Designing a minibinder against a cro/C1-type helix-turn-helix protein

How does a small protein grip a surface made largely of charged and polar side chains? Such groups are already well served by water, so a binder must replace the water it displaces with well-placed partners, while covering what nonpolar surface there is. That is the problem posed by this target, an HTH cro/C1-type domain-containing protein from Eubacteriales. All structures and binding effects here are model predictions, and experiments might show otherwise.

The target sequence is: MDFCQKLLQLRSEKKVTQEAVATACGMTLRQYHRFEKGEQKPGFDNLRNMADFYGVSVDWLMGRTERREVWR

The starting binder, 87 residues long, is: GKKVNVFAMIPEEDEAYEPAEMSVSAANEFISKIRDAAKAEGKKYVVEIVDPAKDPDANGNGPAVVIRVVFDPENGEYIDAEIILEQ

Each mutant is compared with the best design so far, the incumbent, and mutations always refer to the binder.

In the starting design, binder Asp14 forms a salt bridge with target Arg11, rests against Gln18 and lies near the like-charged Glu36, while binder Lys44 pairs with target Glu19. Does binding go down after D14E/K44D? Yes, it is predicted to fall, and no reliable bound structure emerges. Placing an acid opposite target Glu19 is a plausible cause, though the two mutations cannot be separated.

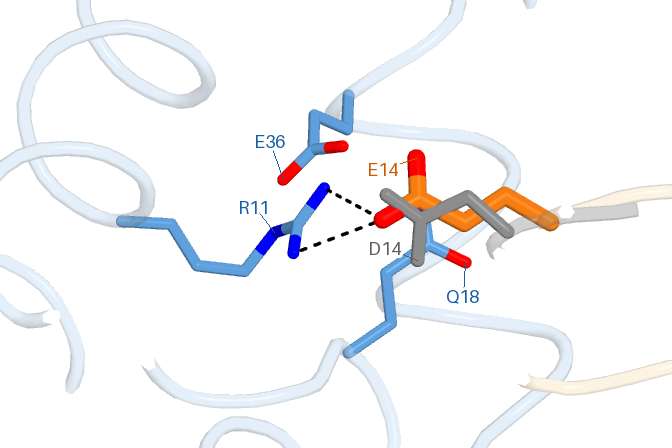
D14E beside target Arg11, Gln18 and Glu36, with the old side chain in gray, the new one in orange and target residues in blue. Only one of the repeated predictions is pictured each time, with dashes for its possible hydrogen bonds; the description keeps to bonds found in a majority of the models.

Two binder loop residues only graze the target, Asn59 at Gln40 and Pro63 at Gly26, Thr28 and Gln31. Does N59D/P63G improve affinity? No, predicted affinity is steady, and the incumbent stays. Asp59 brushes target Gly43, Gly63 has no lasting contact, and binder Asp14 leaves target Gln18. Neither original side chain seems to contribute much.

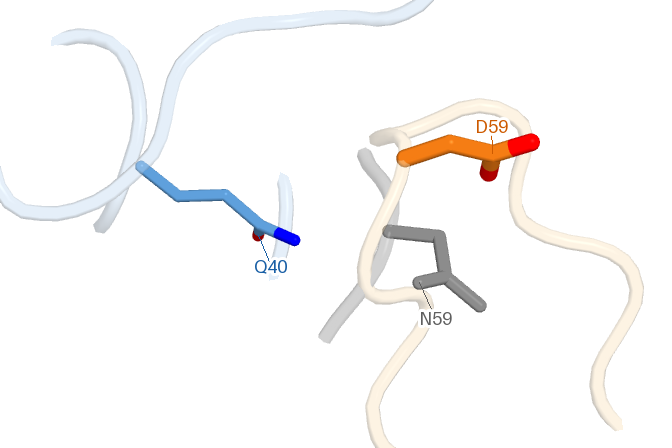
N59D near target Gln40.

Binder Asp14 pairs with target Arg11, and binder Val66 leans on target Thr28. The binder's Asp57 forms a salt bridge with target Arg30 and hydrogen bonds with Gln31 and Gln40. Would D14F/D57E/V66N hold the target more firmly? No, far less firmly in the prediction, with no dependable placement. Removing the charge that faces Arg11 may be part of the cost.

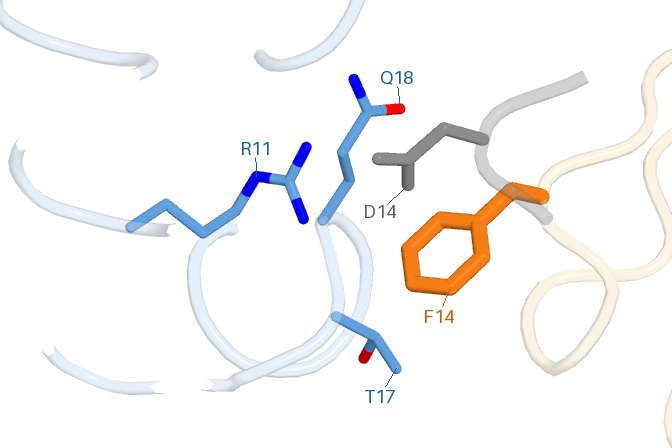
D14F with target Arg11, Thr17 and Gln18.

Binder Ala16 sits against target His33, and the backbone of binder Gly62 bonds to target Gln31. Does A16Q/G62Y weaken binding? Yes, modelled binding weakens, and the docking becomes uncertain. The loop may need glycine's small size or flexibility, but there are no contacts to confirm this.

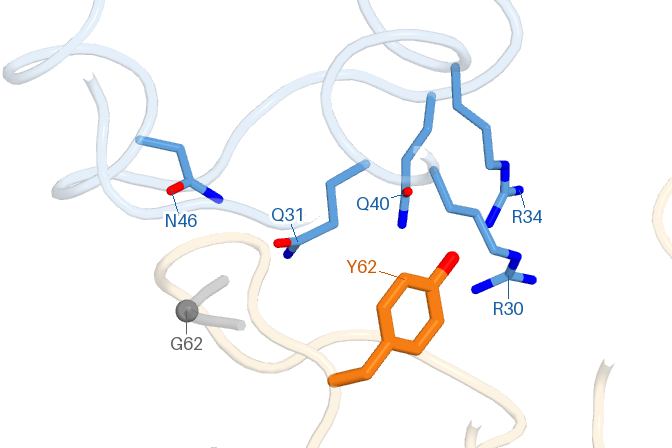
G62Y laid onto the incumbent's pose, among target Arg30, Gln31, Arg34, Gln40 and Asn46.

Binder Phe7 covers target Leu29, Arg30 and His33. Binder Glu48 lies against target Thr28 and Leu29 and hydrogen-bonds to the backbone of Leu29 and Arg30, while binder Gly60 shares a backbone bond with target Gly43. Does F7D/E48K/G60Y raise affinity? No, computed affinity drops sharply, leaving no credible complex. Losing an aromatic cover and reversing a charge could each be costly.

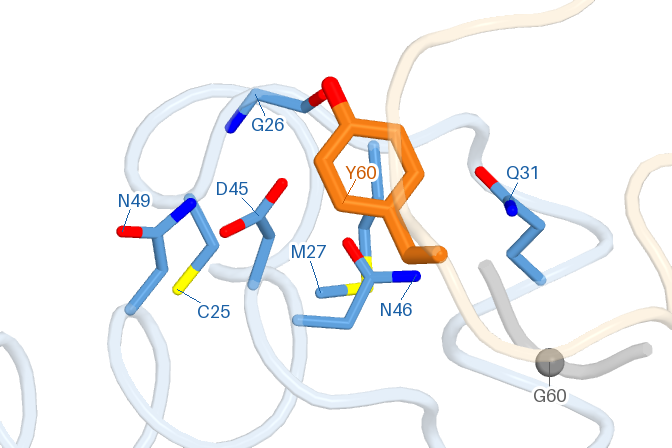
G60Y laid onto the incumbent's pose, with nearby target residues including Gln31, Asp45, Asn46 and Asn49.

E48D alone keeps the acid that meets the backbone of target Leu29 and Arg30, but shortens it by one carbon. Would the grip be firmer? No, it is predicted to be far looser, and the binder finds no convincing position. Since the charge is unchanged, reach probably matters here.

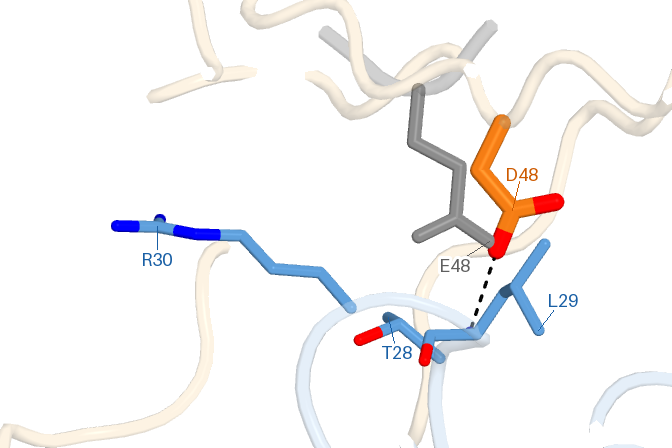
E48D beside target Thr28, Leu29 and Arg30.

Binder Val50, on the same strand as Glu48, has no lasting contact with the target. Does binding go down with V50E? No, predicted binding rises greatly, and this mutant becomes the incumbent. Glu50 forms a salt bridge with target Arg34, the likely source of the gain. The binder also shifts, bringing its Val65 onto target Thr28 and giving up packing on Gln18 and backbone bonds with Gln40 and Gly43.

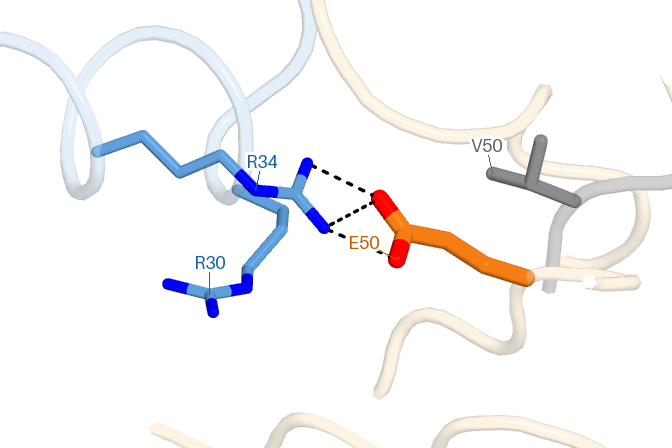
V50E with target Arg30 and Arg34.

Binder Asn61 now rests on target Gln31 and Phe35, while binder Glu15 has no steady partner. Does E15K/N61Q improve affinity? Yes, predicted affinity improves, and both mutations are carried forward. Gln61 lies against target Phe35 and Pro42, hydrogen-bonds to Asn46 and the backbone of Lys41 and Gly43, and uses its own backbone to bond with Gln40. Lys15 stays out of contact, so the longer amide is the likelier contributor, although it is not tested alone here.

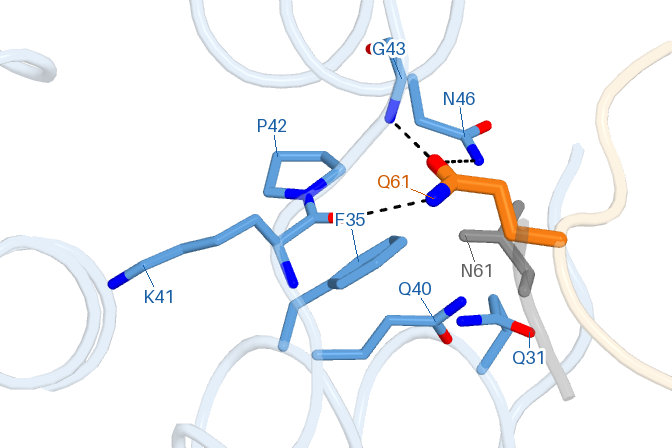
N61Q among target Gln31, Phe35, Gln40, Lys41, Pro42, Gly43 and Asn46.

Ala26 sits in the binder's helix, out of contact with the target. Would the binder hold on more firmly with A26E? No, the modelled hold is about the same, and the mutation is not kept. Glu26 finds no partner, which suggests that extra negative charge alone does little.

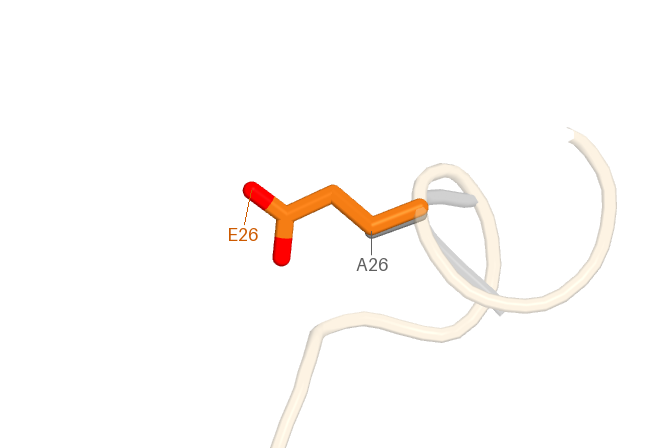
A26E, with no target residue close enough to draw.

Binder Pro19 rests on target Arg30, binder Lys44 pairs with target Glu19, and binder Val46 touches target Leu29. Does P19E/K44M/V46R lower binding? Yes, predicted binding falls steeply. Arg46 takes over the bridge to target Glu19, but binder positions 19 and 44 lose contact and the pose moves. Binder Glu18 now pairs with target Arg30 and Arg34, while binder Glu50 loses its bridge. New salt bridges apparently do not make up for the disturbed fit.

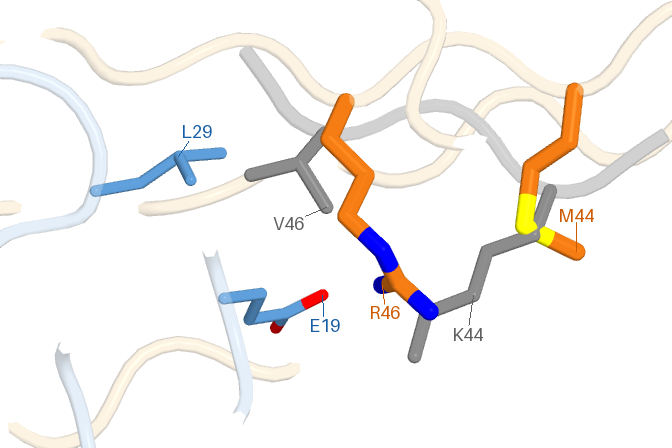
V46R and K44M with target Glu19 and Leu29.

Binder Glu12 grazes target Thr17, binder Lys44 bridges to target Glu19, and binder Ile67 makes no steady contact. Does E12A/K44R/I67A improve affinity? Yes, computed affinity improves, and all three mutations join the incumbent. Arg44 keeps the bridge, Ala12 still grazes Thr17, Ala67 stays clear, and binder Gln61 gains a backbone bond to target Gln31. Arginine may pair more favorably, but the contacts do not settle which mutation helps.

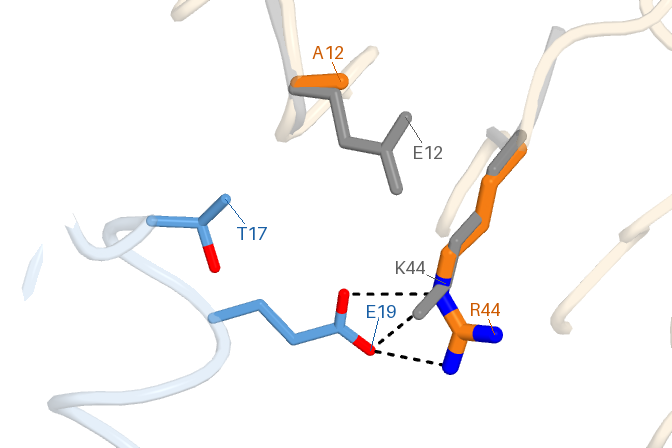
K44R and E12A with target Glu19 and Thr17.

With binder Ala12 skimming target Thr17, and binder Glu48 still set against target Thr28, Leu29 and Arg30, would A12T/E48D give a firmer hold? No, the predicted hold is far weaker. Thr12 behaves like the alanine. Asp48 keeps the backbone bonds but trades packing on Thr28 and Leu29 for Arg30, and binder Gln61 and Gly62 lose their bonds to target Gln31. The earlier result for E48D alone points to the shorter acid.

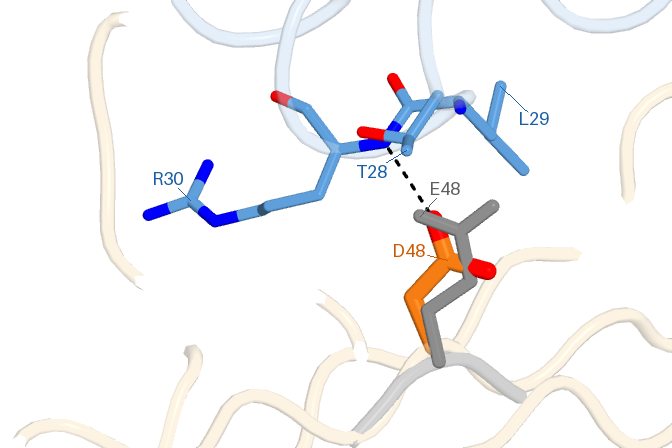
E48D next to target Thr28, Leu29 and Arg30.

Binder Gln61 reaches target Gln31, Phe35, Asn46 and the loop from Gln40 to Gly43. Does binding decline with Q61T? Yes, it is expected to decline. Thr61 bonds only with Gln31 and Gln40, and binder Gly62 lets go of target Gln31. Threonine is polar, but probably too short to span this site.

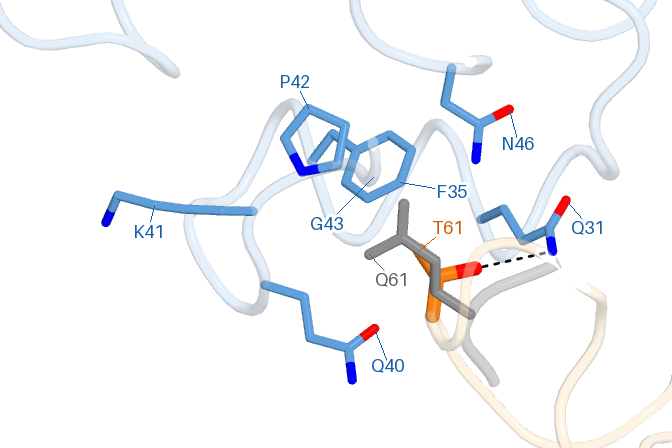
Q61T with target Gln31, Phe35, Asn46 and the loop from Gln40 to Gly43.

E48L puts a nonpolar side chain where glutamate both touches target Thr28 and Leu29 and bonds to the backbone. Does affinity improve? No, modelled affinity drops a long way. Leu48 lies against target Leu29 and Arg30 but cannot accept hydrogen bonds, a likely reason for the loss. Binder Gly62 again loses its bond to target Gln31.

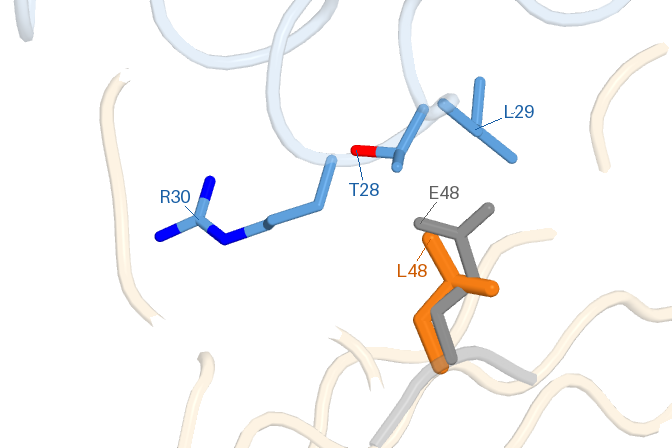
E48L beside target Thr28, Leu29 and Arg30.

In the incumbent, binder Ala16 only brushes target His33. Would A16Y grip more firmly? No, about as firmly as before in the prediction, so alanine stays. Tyr16 settles against target His33 and Lys37, and binder Asp14 no longer lies near target Glu36. The contacts do not explain why this brings no gain.

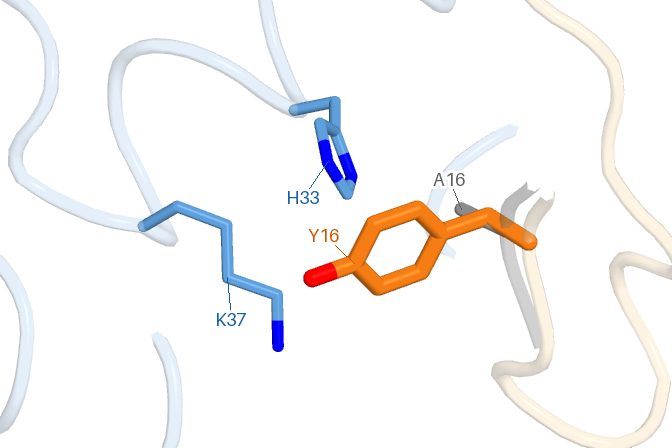
A16Y with target His33 and Lys37.

Binder Gln61 combines packing on target Phe35 and Pro42 with side-chain bonds to Lys41, Gly43 and Asn46. Does Q61L reduce binding? Yes, computed binding goes down. Leu61 preserves that packing but not those bonds, and binder Asn59 and Gly62 lose backbone bonds to the target too. Together with threonine, this suggests that the site needs both length and polarity.

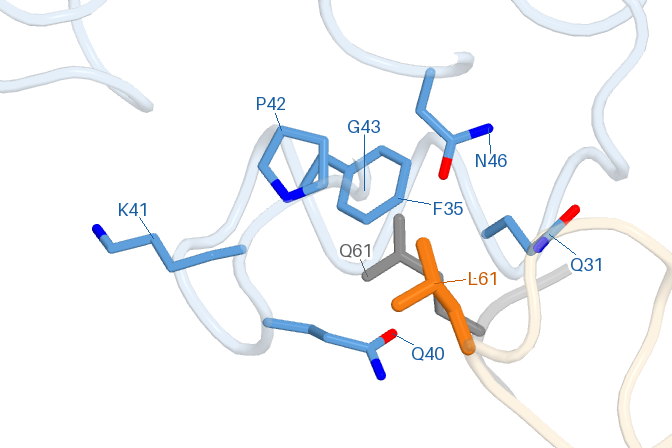
Q61L among target residues including Phe35, Gln40, Pro42 and Asn46.

E48Y sets an aromatic ring where the acid meets target Thr28 and the backbone of Leu29 and Arg30. Is affinity higher? No, it is predicted to be much lower. Tyr48 touches all three residues without making the backbone bonds, and nearby contacts rearrange, with binder Phe7 leaving target Leu29. As with leucine, packing alone appears insufficient.

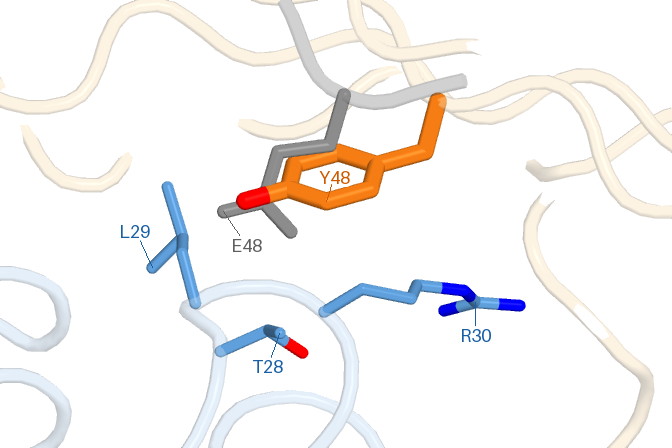
E48Y beside target Thr28, Leu29 and Arg30.

E50V/Q61N restores two starting residues, replacing the partner of target Arg34 and the amide that spans the target's loop. Would the binder hold on more firmly? No, less firmly in the model. The pose shifts, Val50 rests on target Arg30, and Asn61 only skims target Gln31, Gly43 and Asn46. The lost salt bridge and hydrogen bonds probably share the blame.

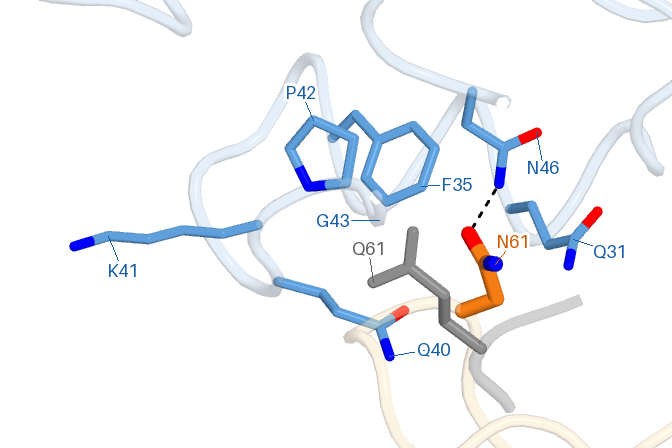
Q61N with target residues including Gln31, Phe35, Gly43 and Asn46.

The best design overall is therefore E12A/E15K/K44R/V50E/N61Q/I67A, which is predicted to bind far better than the start.

Its sequence is: GKKVNVFAMIPAEDKAYEPAEMSVSAANEFISKIRDAAKAEGKRYVVEIEDPAKDPDANGQGPAVVARVVFDPENGEYIDAEIILEQ

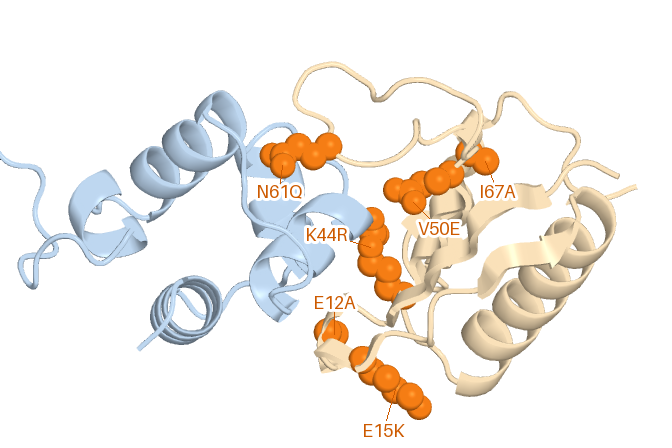
The final complex, with the target in pale blue, the binder in pale orange and side chains that differ from the start as orange spheres.

What, then, does this target want from a binder? The predictions favor glutamate at binder position 48, where it both lies against target Thr28 and Leu29 and bonds to the backbone of Leu29 and Arg30. Aspartate, leucine and tyrosine each seem to offer only part of that. At binder position 61 they favor glutamine, long enough to cover target Phe35 and Pro42 and polar enough to bond with the loop backbone and Asn46.

The favored charges have specific partners: binder Glu50 for target Arg34, a basic residue at binder position 44 for target Glu19, and binder Asp14 for target Arg11. Of these, only Glu50 is tested alone. Binder Phe7, Met9 and Val46 supply a nonpolar cover for target Leu29, though their separate contributions are unknown. The predictions give no reward for bulk at binder position 16 or a remote acid at 26, and they argue against shortening the side chains at 48 and 61 or removing their hydrogen-bonding tips.